The target is an acetyltransferase (GNAT) family protein from Oceanotoga, possibly a single domain of it.

Target sequence: MKSLLKDIQICKKNYSDYIRYEIYHKKENARIGSISLKGILFINESLKKGYEFGYGINKDFWNKGIMTESVKLFSNDFFTNFKQYVLYAETLKGNIASQKVLRNNDFKIIYEKTLTYIWLKEKSF

Starting nanobody (both chains are numbered sequentially): QVQLVESGGGSVQAGGSLRLSCAASGSLSSFQYLAWFRQAPGKGREGVAVIGRIIVYADAVKGRFTISQDNAKNTLYLQMNSLKPEDTAMYYCAAKDRYYWYSDNFIDEKDFYWGQGTQVTVSS

The two are predicted to dock like this:
């Protein structure tokens, strides 16, 4: 696959209550997606304190490795700035594309619900 | 802001069928997820079926239940066939606004709008 990463720029934006990474296509100067932290302080007593995040990218840019690389850059920045927290994500069962993004970023399934999986990533030492 | 009202519950013998309906005050086509959940006595609420980018069913209901929507009637349906006593539960309609419309992330259940529930009782 020919890489589109040279044509893609990721811009971090800080808001008072959350952080969003905007994904841009350089040639068209257009935003094609984003990653946002969602404040989940804790799900239950057995889970480490952390944040859930969500992400989206224009379907014209799916299956090109862009979302996987964007999540990689995001998670590296997250663990640099939030060293004591973990990252959570939730995917529908059967959503192979989203699950592959998480697996390729070293997320692990920690719970299986009736319709979804819950994923976790911890800081690597 | 969104109101969801379930109907179509009732009592039926094992092997029977029921069709649940969920009427919405807002447009169903604007939601990222439309779902049915259920809660049996003494148990936690669990997902039954969801329409998102894909349709997903709980293993316990695959092949027996069908989720569908009719945008003209602004109604979500759950067709339940070959009912079993273990399907006895309060059934809830649920909807979730799109936060990230380009990816299919299923978000925590507390972000859903919920209906009041409709009881389904399946006798042996």
């Amino acid at each position: 696959m020919k890489s589109l990463l040279k044509d893609i720029q990721i811009c971090k934006k800080n808001y008072s209550d959350y952080i969003r990474y905007e994904i841009y296509h350089k040639k068209e100067n257009a935003r094609i997606g984003s990653i946002s932290l969602k404040g989940i302080l804790f799900i239950n007593e057995s889970l480490k304190k952390g944040y859930e995040f969500g992400y989206g990218i224009n379907k014209d840019f799916w299956n090109k490795g862009i979302m996987t690389e964007s999540v990689k850059l995001f998670s590296n920045d997250f663990f640099t700035n939030f060293k004591q927290y973990v990252l959570y994500a939730e995917t529908l069962k059967g959503n192979i594309a989203s699950q592959k993004v998480l697996r390729n970023n070293d997320f692990k399934i920690i719970y299986e619900k009736t319709l979804t999986y819950i994923w976790l990533k911890e800081k690597s030492f | 802001q969104v109101q969801l009202v379930e109907s179509g519950g009732g009592s039926v013998q094992a092997g029977g069928s029921l069709r649940l309906s969920c009427a919405a005050s807002g447009s169903l086509s604007s939601f990222q997820y439309l779902a049915w959940f259920r809660q049996a006595p003494g148990k936690g609420r669990e997902g039954v079926a969801v329409i998102g980018r894909i349709i997903v069913y709980a293993d316990a209901v695959k092949g027996r239940f069908t989720i569908s929507q009719d945008n003209a009637k602004n109604t979500l349906y759950l067709q339940m066939n070959s009912l079993k006593p273990e399907d006895t539960a309060m059934y809830y309609c649920a909807a979730k606004d799109r936060y990230y419309w380009y990816s299919d992330n299923f978000i925590d259940e507390k972000d859903f709008y919920w209906g009041q529930g409709t009881q389904v009782t399946v006798s042996s």

All structures and binding effects here are computed, not measured.

## Variant 1: Lys96, Asp104 and Asn105

The outcome of Lys96→Pro, Asp104→Pro and Asn105→Pro in the binder's CDR3 is a large predicted loss of binding. In the starting design, Asp104 rests against target Leu92 and hydrogen-bonds to Asn95, while the other two contribute little contact. The variant has no reliable placement on the target. Proline restricts the backbone and lacks an amide hydrogen, so three together may distort the loop.

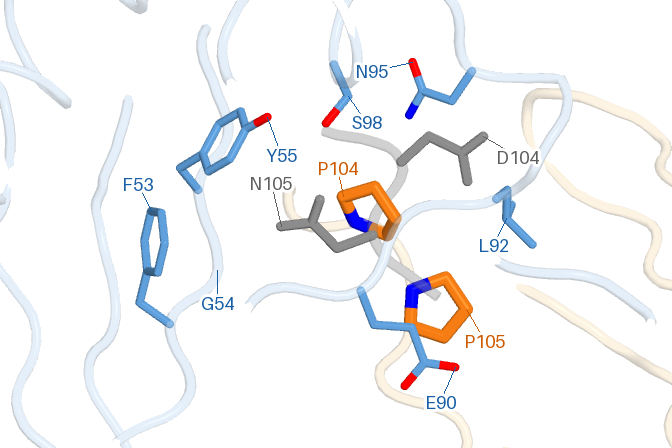
Asp104→Pro and Asn105→Pro near target Tyr55, Leu92 and Asn95, with old side chains gray, new ones orange and target residues blue. Throughout, dashed lines are the polar contacts of just the one model drawn; a bond that most other predictions lack is treated as absent in the text.

## Variant 2: Arg53 and Tyr102

Arg53→Met in CDR2 with Tyr102→Lys in CDR3 gives a steep predicted regression from the current lead, still the starting design. Arg53 lies against target Trp62, and Tyr102 covers target Gly56 and Ile57. Glycine leaves a flat surface that may suit a ring better than lysine, but without a dependable model of this complex, neither change can be singled out.

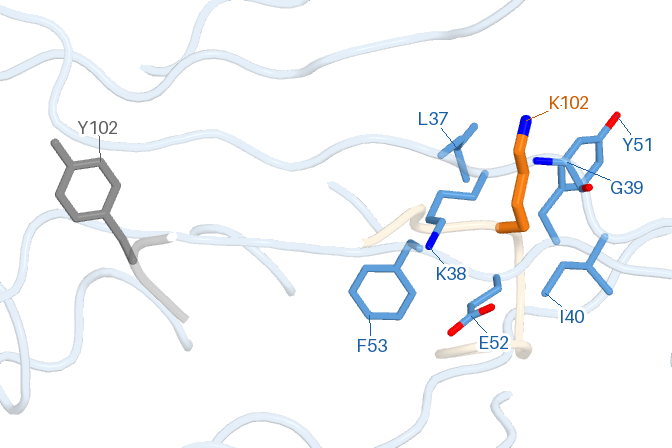
Tyr102→Lys, with the variant overlaid on the earlier pose, near target Lys38, Glu52 and Phe53.

## Variant 3: Ile107

The Ile107→Phe variant looks, by prediction, like a better binder than the current lead. Isoleucine in this CDR3 position only grazes target Glu52 and Glu90, whereas phenylalanine packs against Glu90, Leu92 and Thr116. The binder shifts, and its Phe106 leaves Leu92 and Thr116 for Lys38. The larger ring probably fills this patch better. This variant becomes the lead.

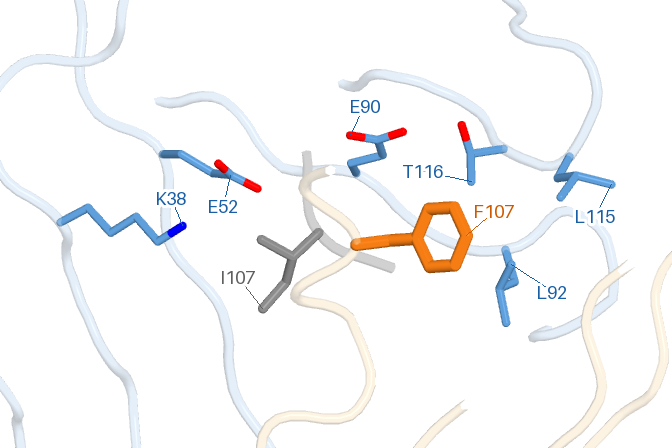
Ile107→Phe beside target Glu90, Leu92 and Thr116.

## Variant 4: Glu109 and Asp111

With Glu109→Gln and Asp111→Tyr in CDR3, the binder is expected to bind far less readily. Asp111 forms a salt bridge with target Lys38, and Glu109 lies at the edge of target Lys113. No convincing complex emerges after the changes. Removing two negative charges near lysines is a plausible cause.

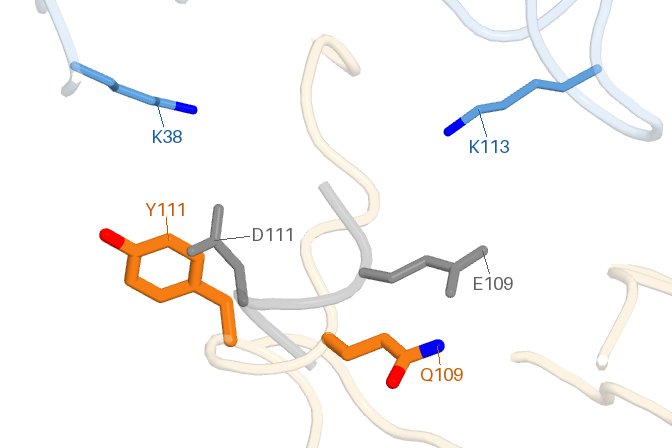
Glu109→Gln and Asp111→Tyr near target Lys38 and Lys113.

## Variant 5: Ala58

If CDR2 receives Ala58→Phe, the binder is predicted to bind much less strongly. Alanine just brushes target Thr114 and Leu115, and the phenylalanine variant finds no trustworthy position on the target. Light contact need not mean spare room, and the ring may be too bulky here.

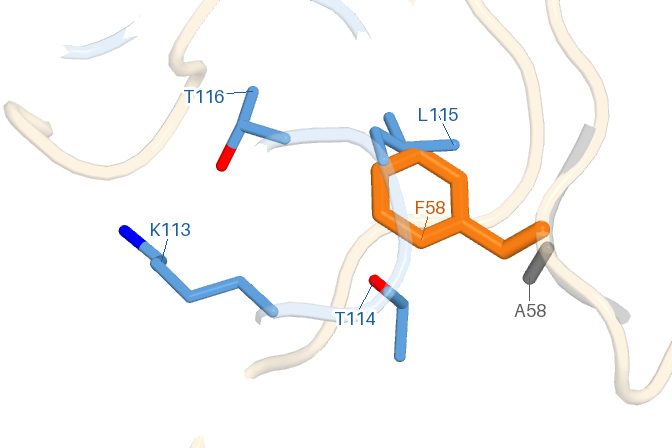
Ala58→Phe, with the variant overlaid on the earlier pose, near target Thr114 and Leu115.

## Variant 6: Arg53, Asn105 and Phe106

With Arg53→Gln, Asn105→Met and Phe106→Thr, modelled binding rises. Gln53 gives up arginine's hydrogen bond to target Asn95. In CDR3, however, Met105 reaches beyond asparagine's contacts with target Gly54 and Tyr55 into a largely hydrophobic site formed by Tyr55, Trp62, Met67, Ala97 and Ser98. Thr106 trades phenylalanine's broad packing for side-chain and backbone hydrogen bonds to the backbone of target Tyr55.

Backbone pairing also links binder Met105 to target Tyr55, Ser103 to Ile57, and Phe107 to Glu90. Burial and strand-like pairing probably both help, although their shares cannot be separated. All three changes carry forward.

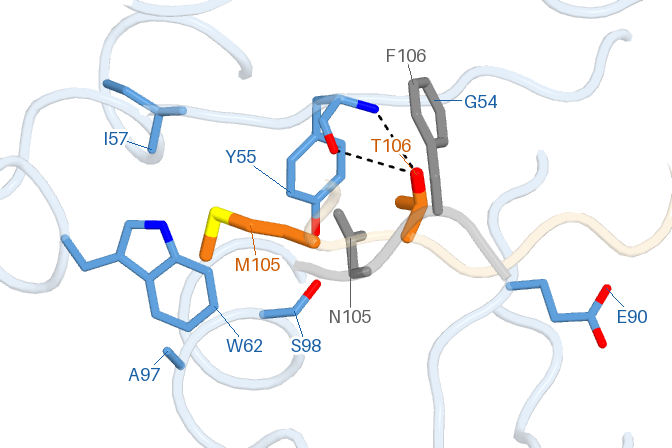
Asn105→Met and Phe106→Thr, with the old binder overlaid on the new pose, near target Tyr55, Trp62 and Ala97.

## Variant 7: Thr106

The outcome of Thr106→His is no real change in predicted binding. Histidine keeps the packing on target Gly54 and Tyr55 and both hydrogen bonds to the Tyr55 backbone, suggesting that another polar side chain can do threonine's job. The lead retains threonine.

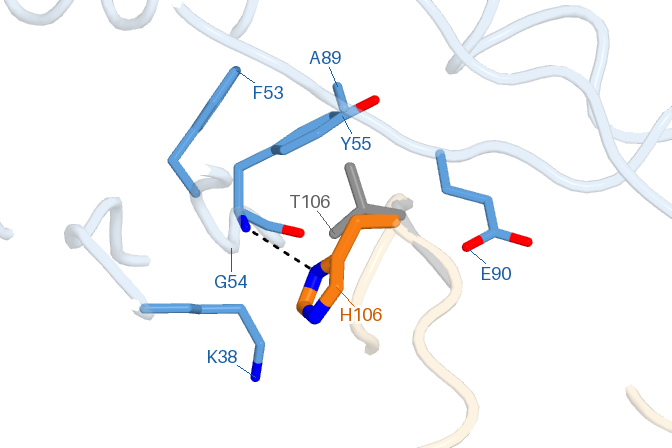
Thr106→His beside target Gly54 and Tyr55.

## Variant 8: Glu109

Glu109→Tyr is a predicted regression from the current lead. Glutamate now forms a salt bridge with target Lys113, despite lying near the like-charged Glu90. Tyrosine makes only glancing contact with either. The lost attraction apparently outweighs any relief from repulsion.

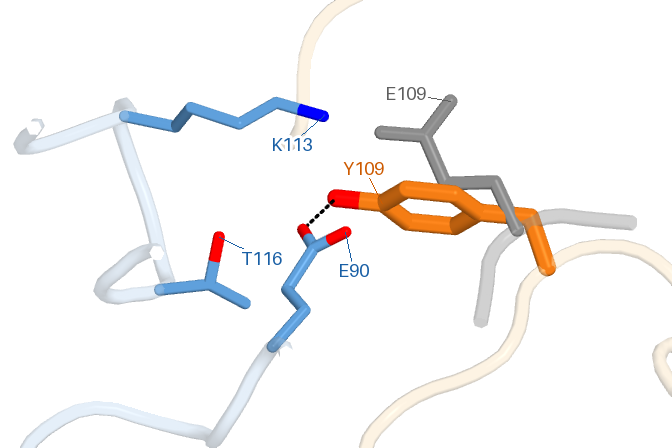
Glu109→Tyr near target Glu90, Lys113 and Thr116.

## Variant 9: Tyr57

In the prediction, the Tyr57→Phe variant looks neither better nor worse than the current lead. Both rings at this CDR2 position only skim target Thr114 and Leu115, so the hydroxyl appears dispensable. The change is not kept.

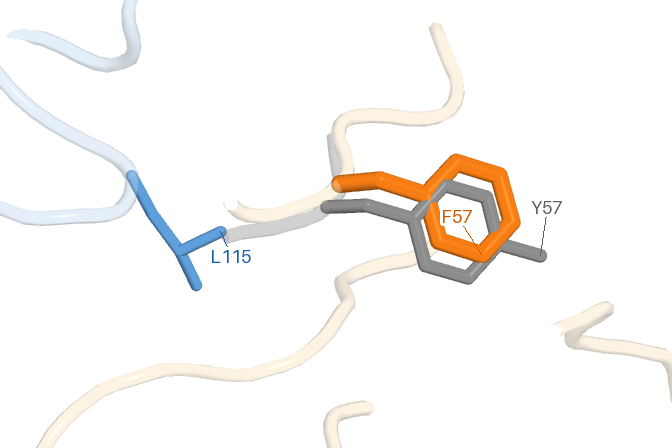
Tyr57→Phe near target Leu115.

## Variant 10: Thr106

With Thr106→Ile, the binder is expected to bind less readily. Isoleucine still packs on target Gly54 and Tyr55 and adds Glu90, but both hydrogen bonds to Tyr55 disappear. Since the two residues share a branched shape, the loss of polar bonding is the likely explanation.

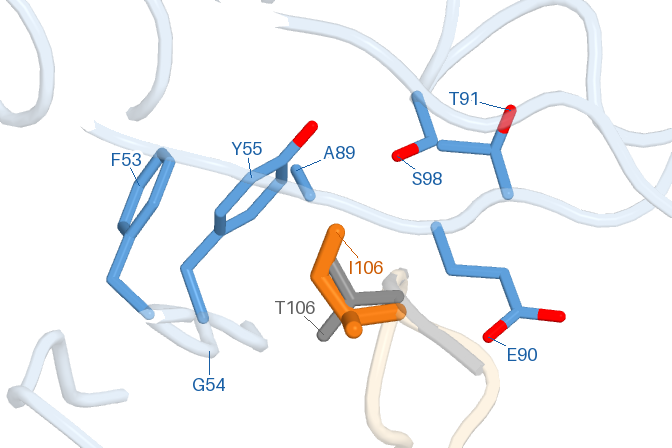
Thr106→Ile among target Gly54, Tyr55 and Glu90.

## Variant 11: Tyr102 and Asp108

Given Tyr102→His and Asp108→Asn in CDR3, the binder is predicted to bind more strongly. His102 preserves the contacts with target Gly56 and Ile57 and adds Gly33. Asp108 has a salt bridge to target Lys38 but sits close to the negative Glu52. Neutral asparagine gives up that bridge and hydrogen-bonds to Glu52 and the Phe53 backbone.

Binder Lys110 also exchanges its salt bridge to target Glu52 for hydrogen bonds to the backbone of Lys38 and Ile40. Turning repulsion into a hydrogen bond may help, but neither change is tested alone. Both enter the lead.

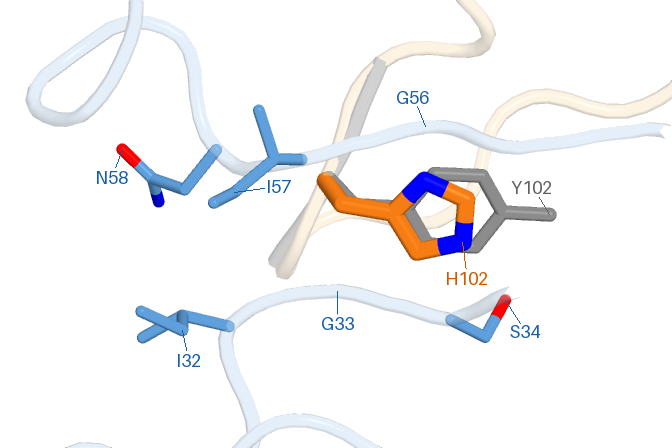
Tyr102→His near target Gly33, Gly56 and Ile57.

## Variant 12: Phe107

With Phe107→His, modelled binding drops sharply. Histidine retains the backbone bond to target Glu90 and touches the same Glu90, Leu92 and Thr116, so its own contacts do not explain the result. A smaller, more polar ring may be less suited to burial beside leucine. Elsewhere, binder Ala58, Trp101 and Asn108 each lose a contact.

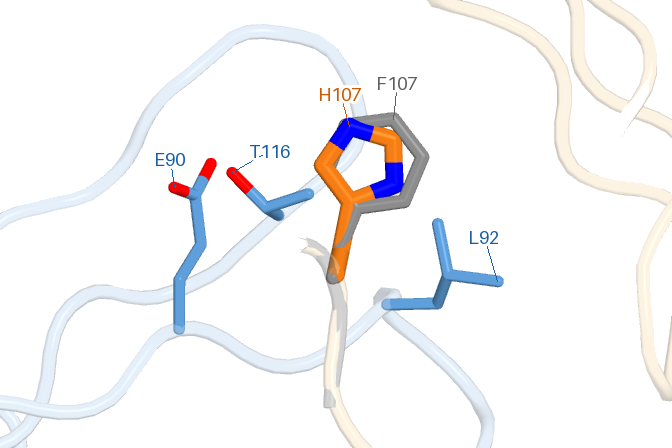
Phe107→His beside target Glu90, Leu92 and Thr116.

## Variant 13: Thr106

The outcome of Thr106→Tyr is a large predicted loss of binding. Tyrosine reaches target Lys38 and hydrogen-bonds to it, but forfeits both bonds to Tyr55. Binder Met105 and Lys110 also lose hydrogen bonds, to target Asn95 and Lys38 respectively. The long ring seems to disturb the loop's fit along the target strand.

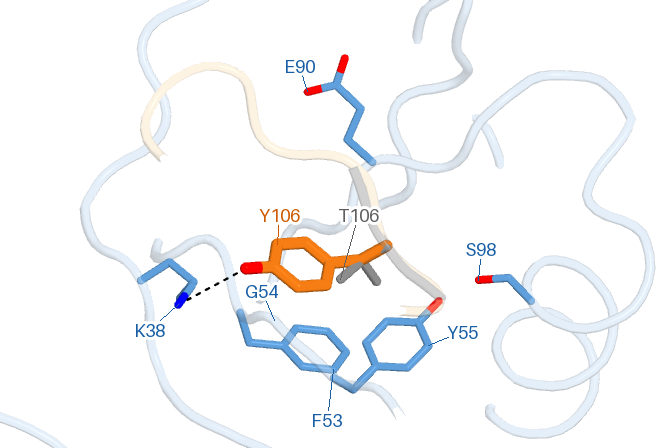
Thr106→Tyr among target Lys38, Gly54 and Tyr55.

## Variant 14: Ser103, Thr106 and Asn108

Together, Ser103→Thr, Thr106→Ser and Asn108→Gly give a predicted regression from the current lead. Thr103 keeps its backbone bond to target Ile57 while its packing moves from Lys59 to Trp62. Ser106 preserves the Tyr55 bonds but loses contact with Gly54. Gly108 loses all of asparagine's contacts with target Lys38, Glu52 and Phe53, a plausible though unisolated cause.

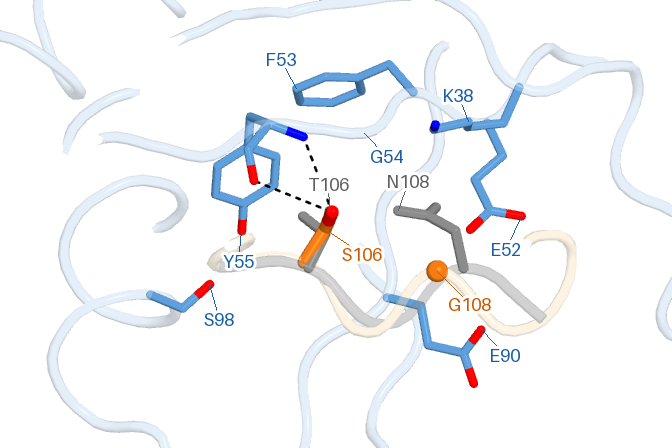
Thr106→Ser and Asn108→Gly near target Lys38, Glu52, Phe53 and Tyr55.

## Variant 15: Val50 and Asp111

The Val50→Asp and Asp111→Glu variant looks, by prediction, like a far worse binder, with no credible docked arrangement. Val50 in CDR2 packs against target Leu92 and Leu115, where burying a charge would probably be costly. Glu111 keeps its negative charge, but its extra length could also upset the salt bridge to target Lys38.

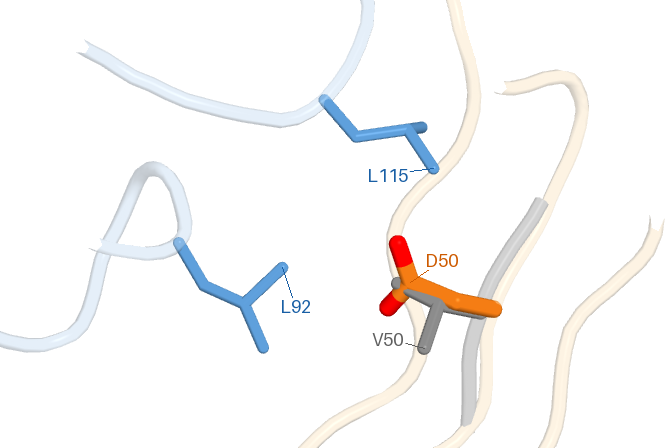
Val50→Asp, with the variant overlaid on the earlier pose, near target Leu92 and Leu115.

## What the predictions favor

The best design is variant 11, which carries Arg53→Gln, Tyr102→His, Asn105→Met, Phe106→Thr, Ile107→Phe and Asp108→Asn. It is predicted to bind far better than the starting nanobody, through a confidently modelled interface.

Final sequence: QVQLVESGGGSVQAGGSLRLSCAASGSLSSFQYLAWFRQAPGKGREGVAVIGQIIVYADAVKGRFTISQDNAKNTLYLQMNSLKPEDTAMYYCAAKDRYYWHSDMTFNEKDFYWGQGTQVTVSS

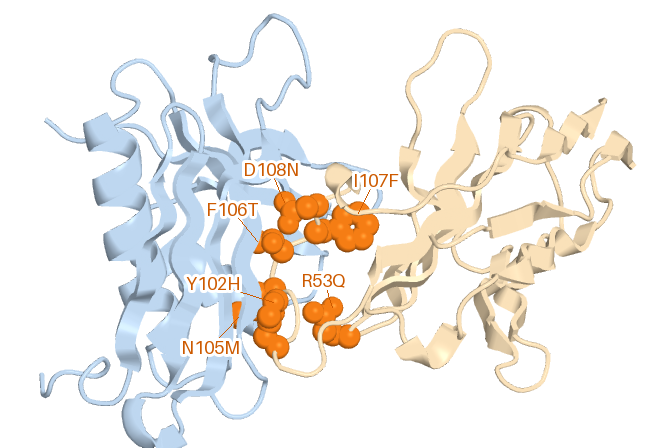
The final complex, with the target pale blue, the binder pale orange and side chains that differ from the start as orange spheres.

The predictions favor a CDR3 that pairs its backbone with target Tyr55, Ile57 and Glu90. Binder position 107 prefers a hydrophobic ring against target Leu92 and Thr116, and position 106 a compact polar side chain, threonine or histidine, that bonds to the Tyr55 backbone. Evidence from combined changes also supports methionine at 105 near target Trp62 and Met67, histidine at 102 over Gly56, and asparagine at 108 beside Glu52. Acidic residues at binder positions 109 and 111 complement target Lys113 and Lys38, while the small, nonpolar Val50 and Ala58 suit the surface around target Leu115.

The models argue against bulk at binder position 58, isoleucine or tyrosine at 106, histidine at 107 and loss of the salt bridge at 109. Less certainly, they disfavor multiple prolines in CDR3, a charge at 50 and glycine at 108.